User: The target is a peptidase S24/S26A/S26B/S26C domain-containing protein from Actinomycetes.

Target sequence: MGLARVTGVSMCPTLAPGDRLLVRYAAPVRPGDLVLARFPDGVLAVKRAAEPRLLPDGGEGWWLLSDDPHAGVDSRHRGPVAASAVAGVVLARVWPRPRWFGHRA

Starting minibinder: ESEVVARYISKKEIGGTIITEMIFPNDNIEGKYFLLKFFYDLDTKRYSWKVDRIDEDEYERLRAAAQ

All structures and outcomes here are computed predictions rather than measurements, and real binding may differ.

What happens on changing the binder's glutamate 1 to serine?

Expert: Glu1 hydrogen-bonds through its backbone to target Thr7 and Gly8. Predicted affinity decreases with serine, and the model cannot place the binder reliably. Serine has the same backbone, so those bonds don't explain the loss. The starting design remains the incumbent, the best so far.

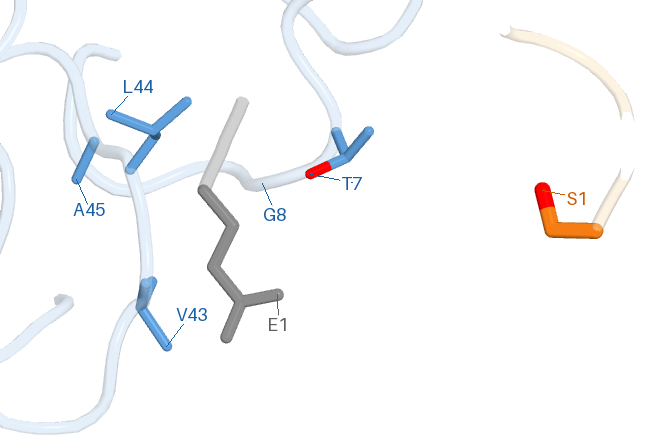
Glutamate 1 to serine, overlaid on the earlier pose near target Thr7 and Gly8, with the old side chain gray, the new one orange and target residues blue. Throughout, dashed lines are the polar contacts of just the one model drawn; the description keeps to bonds found in a majority of the models.

User: What about alanine 6 to isoleucine with lysine 45 to methionine?

Expert: Ala6 rests against target Leu3, while Lys45 only grazes target Arg104 and Ala105. The pair is predicted to be damaging and is dropped. No dependable pose emerges, and neither edit can be singled out.

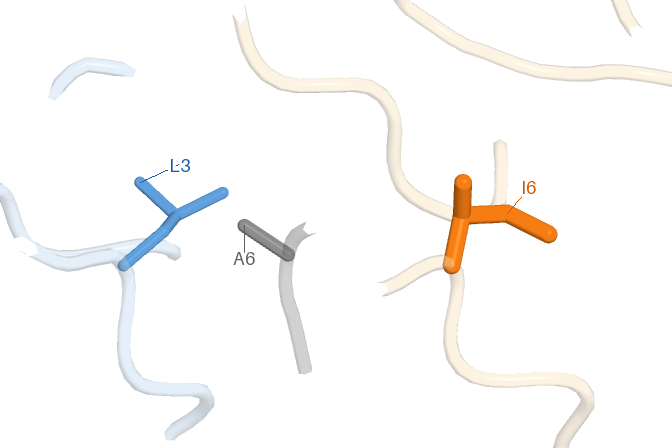
Alanine 6 to isoleucine, overlaid on the earlier pose beside target Leu3.

User: And tyrosine 8 to isoleucine with aspartate 27 to leucine?

Expert: Tyr8 has no consistent partner, while Asp27 forms salt bridges with target Arg5 and Arg20. Computed binding goes down, so the incumbent stays. The pose is uncertain. Removing a negative charge beside two arginines is a plausible cause, though the other edit may contribute.

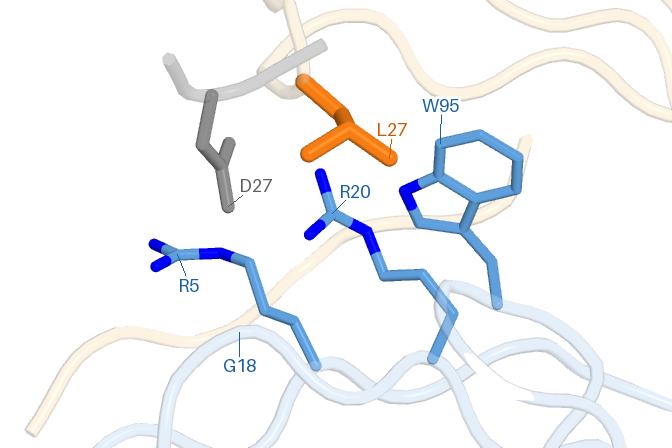
Aspartate 27 to leucine, overlaid on the earlier pose near target Arg5 and Arg20.

User: How does valine 4 to leucine fare with tryptophan 49 to phenylalanine?

Expert: Val4, in the binder's first strand, brushes target Leu3, Ala4, Tyr25 and Leu44. Trp49, in the fifth, lies against target Ala92, Val94 and Pro98. Predicted affinity increases, making this variant the incumbent. Leu4 now packs against target Leu44, and Phe49 keeps the old partners and adds target Trp100. Both may improve the hydrophobic fit, but this variant cannot separate them.

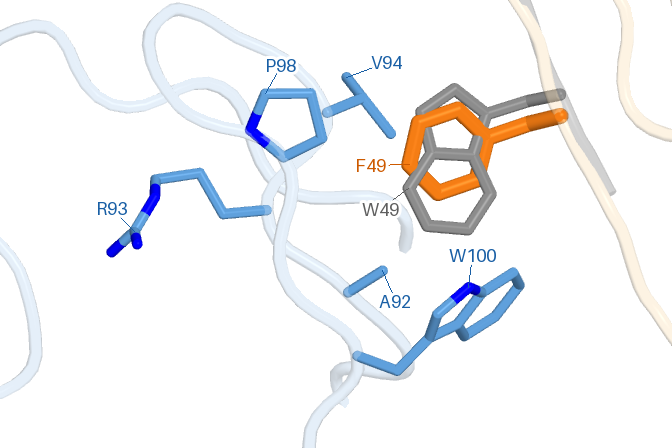
Tryptophan 49 to phenylalanine among target Ala92, Val94, Pro98 and Trp100.

User: On that background, what does glutamate 1 to serine do?

Expert: Glu1 still makes its backbone bonds to target Thr7 and Gly8. The variant is less likely to bind, by the model, so glutamate stays. The binder's placement is again unreliable, leaving the cause unclear.

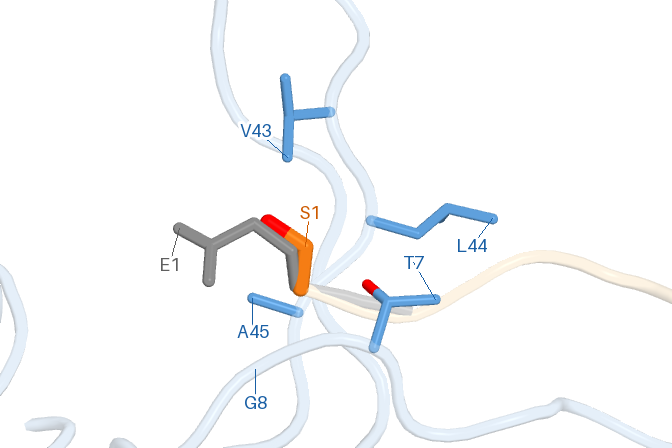
Glutamate 1 to serine near target Thr7, Gly8 and Val43.

User: What about tyrosine 8 to proline?

Expert: Tyr8 sits in a binder loop without a steady hold on the target. Proline is predicted to be advantageous and is kept. It touches target Met1, while binder Ala6 gains a backbone hydrogen bond with target Leu3 and binder Tyr47 reaches target Ala105. Proline's restricted backbone may steady the loop and help the preceding strand pair with the target.

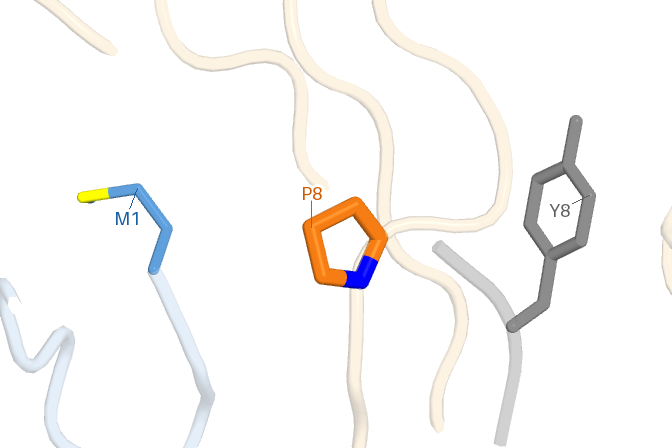
Tyrosine 8 to proline beside target Met1, with the old binder overlaid on the new pose.

User: And phenylalanine 49 to tyrosine?

Expert: Phe49 nestles among target Ala92, Val94, Pro98 and Trp100. Predicted affinity is far lower, and phenylalanine stays. There is no trustworthy pose to inspect, but the added hydroxyl might be buried in this nonpolar patch without a hydrogen-bond partner.

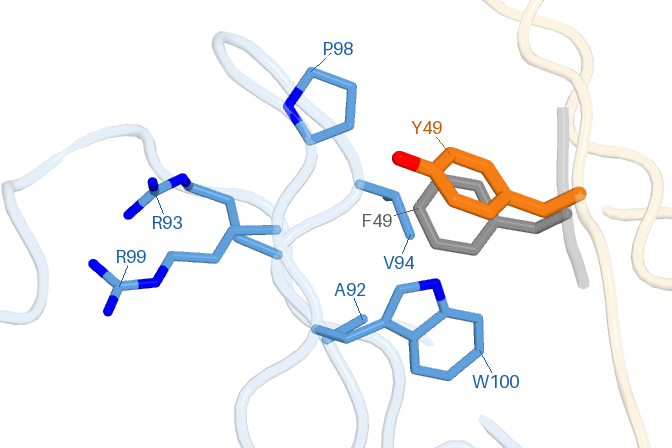
Phenylalanine 49 to tyrosine, overlaid on the earlier pose near target Val94, Pro98 and Trp100.

User: What comes of leucine 4 to isoleucine?

Expert: Leu4 leans on target Leu44. The edit is predicted to be tolerated, with little change, and the incumbent keeps leucine. Isoleucine makes the same contact, suggesting that either branching pattern fits.

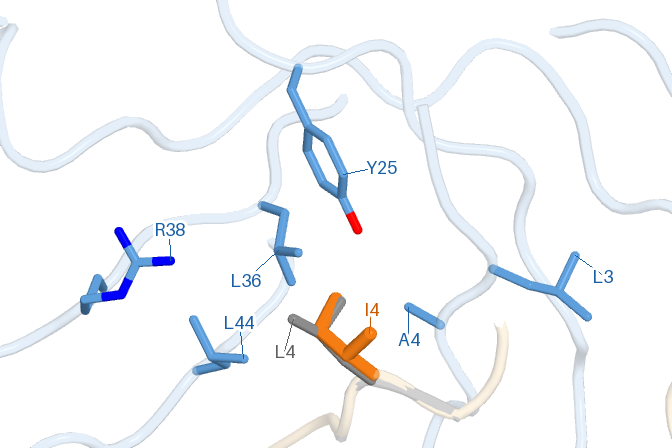
Leucine 4 to isoleucine near target Tyr25 and Leu44.

User: What about alanine 6 to isoleucine with phenylalanine 24 to tryptophan?

Expert: Ala6 touches target Leu3 and bonds to its backbone. Phe24, in the binder's third strand, contacts target Leu3, Arg20 and Trp95. Computed binding goes down sharply, and neither edit is kept. Both new residues retain those partners, but binder Glu3, Leu4 and Val5 lose packing against target Arg5, Leu44 and Leu3, respectively. Despite gains elsewhere, the combined bulk may push the first strand out of place.

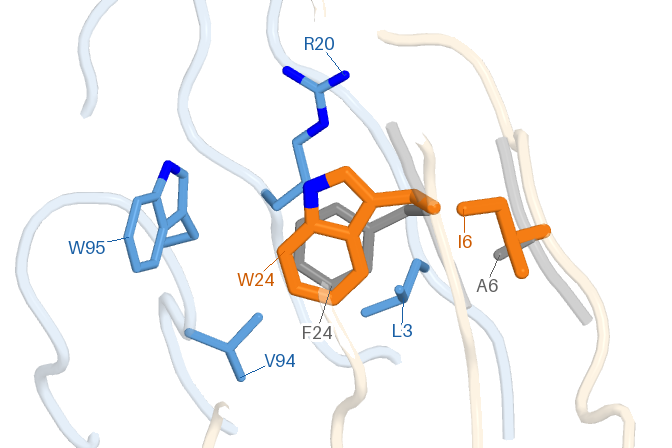
Phenylalanine 24 to tryptophan and alanine 6 to isoleucine around target Leu3, Arg20 and Trp95.

User: How does serine 2 to alanine fare?

Expert: Ser2, in the binder's first strand, pairs its backbone with that of target Leu44. Predicted affinity is higher, and alanine joins the incumbent. The pairing persists, and Ala2 adds a backbone hydrogen bond to target Thr7. A methyl group may suit these largely nonpolar surroundings and seat the strand better.

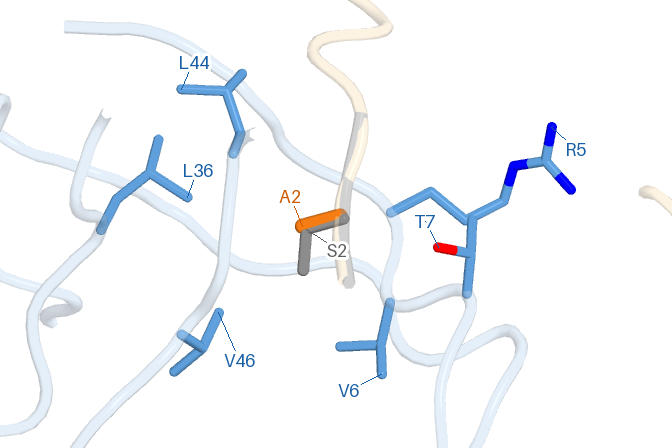
Serine 2 to alanine near target Val6, Thr7 and Leu44.

User: What happens with phenylalanine 49 to tryptophan?

Expert: Phe49 still contacts target Ala92, Val94, Pro98 and Trp100. Predicted affinity decreases, so phenylalanine remains. Tryptophan reaches the same residues, but binder Val51 loses target Val94, perhaps because the larger ring holds the strand away. Made alone, this edit supports a role for Phe49 in the earlier paired gain.

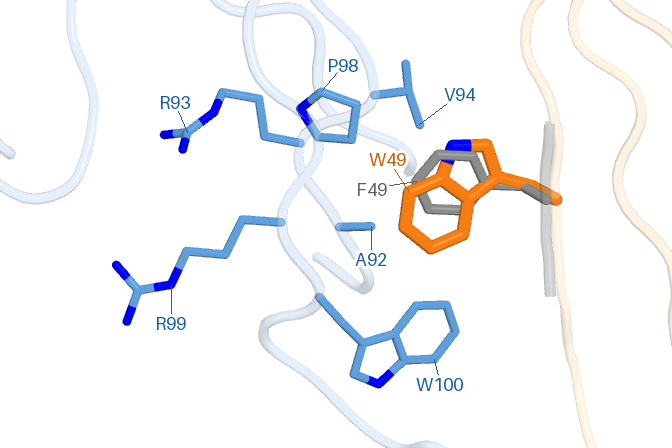
Phenylalanine 49 to tryptophan beside target Ala92, Val94, Pro98 and Trp100.

User: And leucine 4 to lysine?

Expert: Leu4 now lies against target Tyr25 and Leu44. Lysine is predicted to be damaging and is set aside. It keeps both contacts but brings a positive charge close to target Arg38, which probably repels it. Binder Phe49 also loses target Ala92, and binder Val51 loses target Val94.

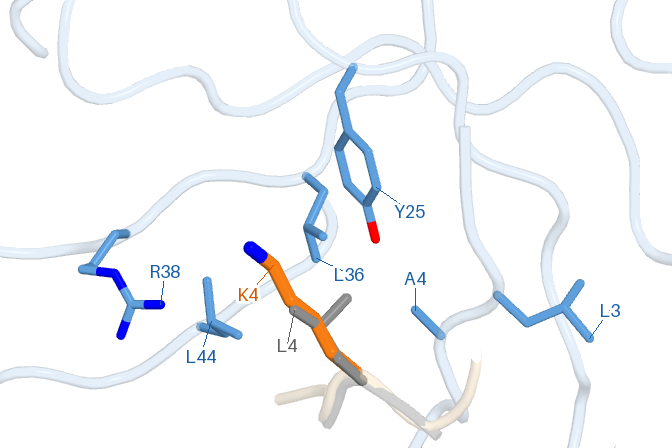
Leucine 4 to lysine near target Tyr25, Arg38 and Leu44.

User: What does phenylalanine 24 to glutamate do?

Expert: Phe24 sits among target Leu3, Arg20 and Trp95. By the model, this variant is much less likely to bind, and the incumbent stands. No convincing pose is found. Glutamate could in principle pair with the arginine, but it probably cannot replace the ring's hydrophobic packing.

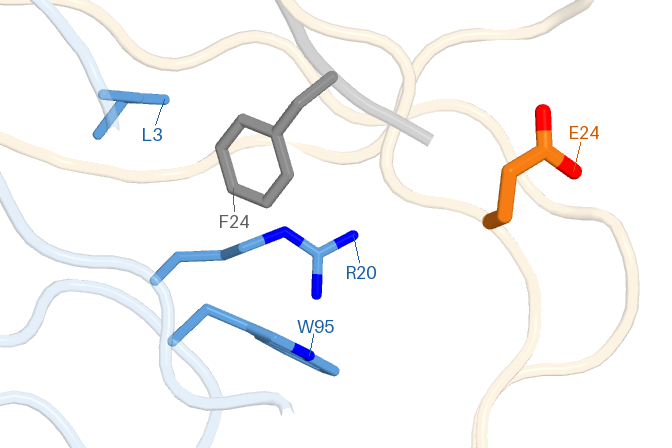
Phenylalanine 24 to glutamate, overlaid on the earlier pose among target Leu3, Arg20 and Trp95.

User: What about glutamate 1 to aspartate?

Expert: Glu1 bonds through its backbone to target Thr7 and Gly8 and now also touches target Val43. Predicted affinity is about the same, so glutamate stays. The shorter aspartate keeps the bonds and loses the Val43 contact, which apparently matters little. Given the serine results, a negative charge may help here, though no salt bridge accounts for it.

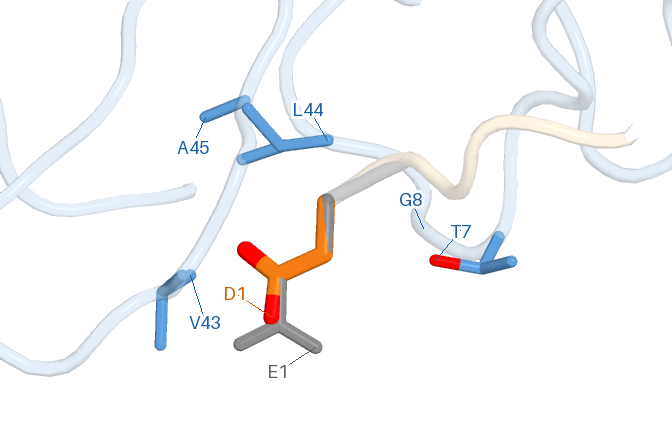
Glutamate 1 to aspartate near target Thr7, Gly8 and Val43.

User: And alanine 2 to glutamate with asparagine 26 to tyrosine?

Expert: Ala2 makes backbone bonds to target Thr7 and Leu44, while Asn26, in a binder loop, skims target Trp95. Predicted affinity decreases steeply, and both edits are dropped. Glu2 presses against target Arg5, Val6, Ala45 and Val46, bonding to the Val46 backbone but losing Thr7. Tyr26 meets target Trp95, while binder Phe24 loses that contact and binder Asp27 loses its salt bridge to target Arg5. A buried charge or competition between rings could be responsible.

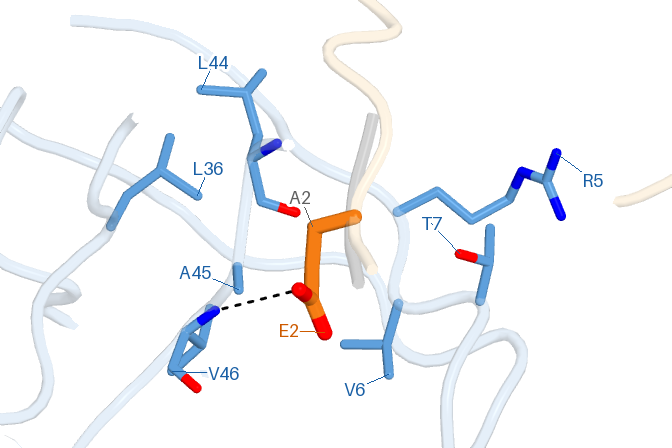
Alanine 2 to glutamate among target Arg5, Val6, Ala45 and Val46.

User: How does phenylalanine 34 to tyrosine fare?

Expert: Phe34, in the binder's fourth strand, rests on target Trp95. Computed binding goes up, and this variant becomes the incumbent. Tyrosine preserves the contact, and binder Asn26 now also settles against that tryptophan. The hydroxyl has no evident bond to the target, so its benefit may be indirect.

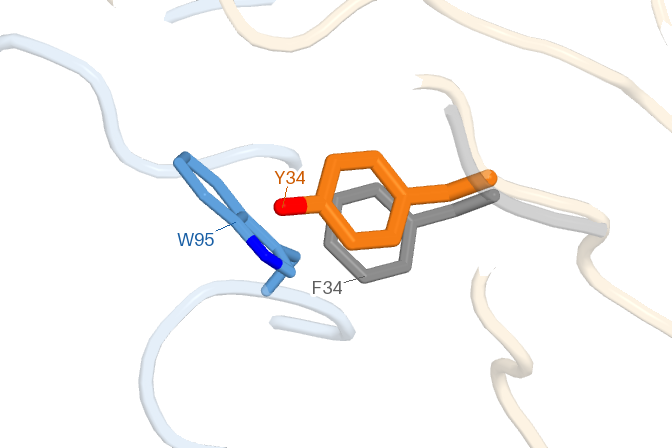
Phenylalanine 34 to tyrosine beside target Trp95.

User: What comes of alanine 2 to glycine?

Expert: Ala2 holds target Thr7 and Leu44 through its backbone. Glycine is predicted to be severely damaging, so alanine stays. The bond to target Thr7 disappears, binder Glu1 loses its bond to target Gly8, and binder Asn26 leaves target Trp95. Glycine's flexibility probably loosens this end of the strand.

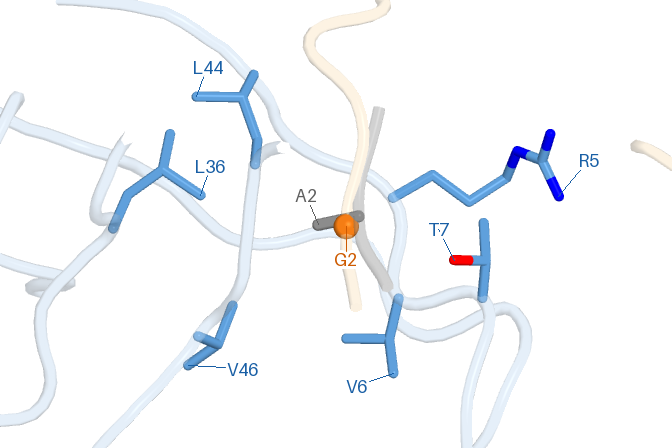
Alanine 2 to glycine near target Val6, Thr7 and Leu44.

User: What about phenylalanine 38 to valine?

Expert: Phe38, in the binder's fourth strand, contacts target Met1, Leu22 and Leu91. The variant is more likely to bind, by the model, and valine is carried forward. Val38 keeps target Met1 and Leu22, while binder Tyr47 gains target Met1 and Leu91. The smaller side chain may make room for that tyrosine. This seems to outweigh the costs: binder Tyr47 loses a hydrogen bond to target Arg24, binder Met22 and Leu36 lose target Leu3, and binder Arg46 approaches the like-charged target Arg104.

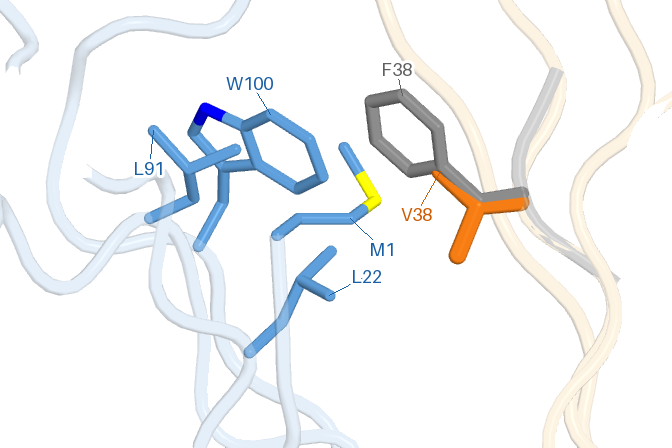
Phenylalanine 38 to valine near target Met1, Leu22 and Leu91.

User: And glutamate 3 to methionine?

Expert: Glu3, in the binder's first strand, touches target Arg5 and Thr7, with backbone pairing and a salt bridge to the arginine. Computed binding is essentially unchanged, and the incumbent keeps glutamate. Methionine preserves everything except the salt bridge, suggesting that pairing and packing matter more here than charge.

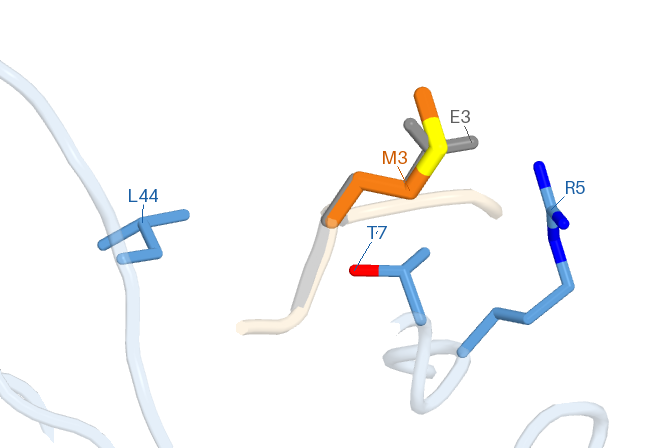
Glutamate 3 to methionine beside target Arg5 and Thr7.

User: Which design comes out best overall?

Expert: The incumbent, carrying Ala2, Leu4, Pro8, Tyr34, Val38 and Phe49. Its predicted affinity is far higher than the starting design's, and its interface is modelled with confidence.

Final sequence: EAELVARPISKKEIGGTIITEMIFPNDNIEGKYYLLKVFYDLDTKRYSFKVDRIDEDEYERLRAAAQ

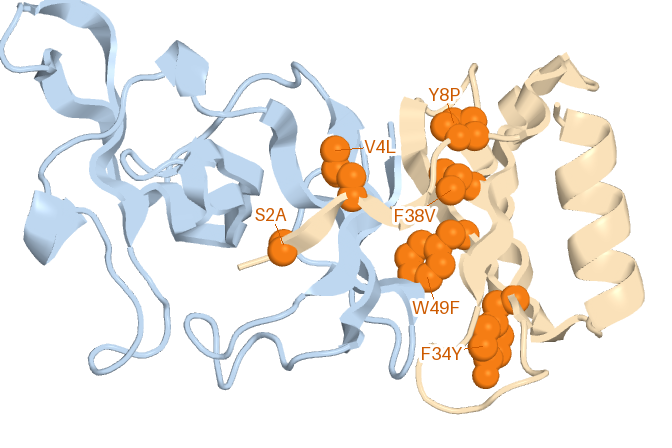
The final complex, with the target pale blue, the binder pale orange and side chains that differ from the start as orange spheres.

User: What does this target want from a binder?

Expert: The predictions favor binder residues 1 to 6 pairing their backbone with target Leu3, Arg5, Thr7, Gly8 and Leu44. Along that stretch they prefer glutamate or aspartate at position 1, alanine at 2 and leucine or isoleucine at 4, followed by proline at 8. Position 3 accepts glutamate or methionine.

They also favor a closely fitted hydrophobic face on the binder: Phe24 and Tyr34 around target Trp95, Phe49 against target Ala92, Val94, Pro98 and Trp100, and a compact Val38 with Tyr47 reaching target Leu91. Binder Asp27 complements target Arg5 and Arg20, though no variant isolates its contribution.

They disfavor serine at 1, glycine at 2, lysine at 4, glutamate at 24, and tryptophan or especially tyrosine at 49. Glutamate at 2 and extra bulk at 6 or 24 also look risky, but that evidence comes only from paired edits.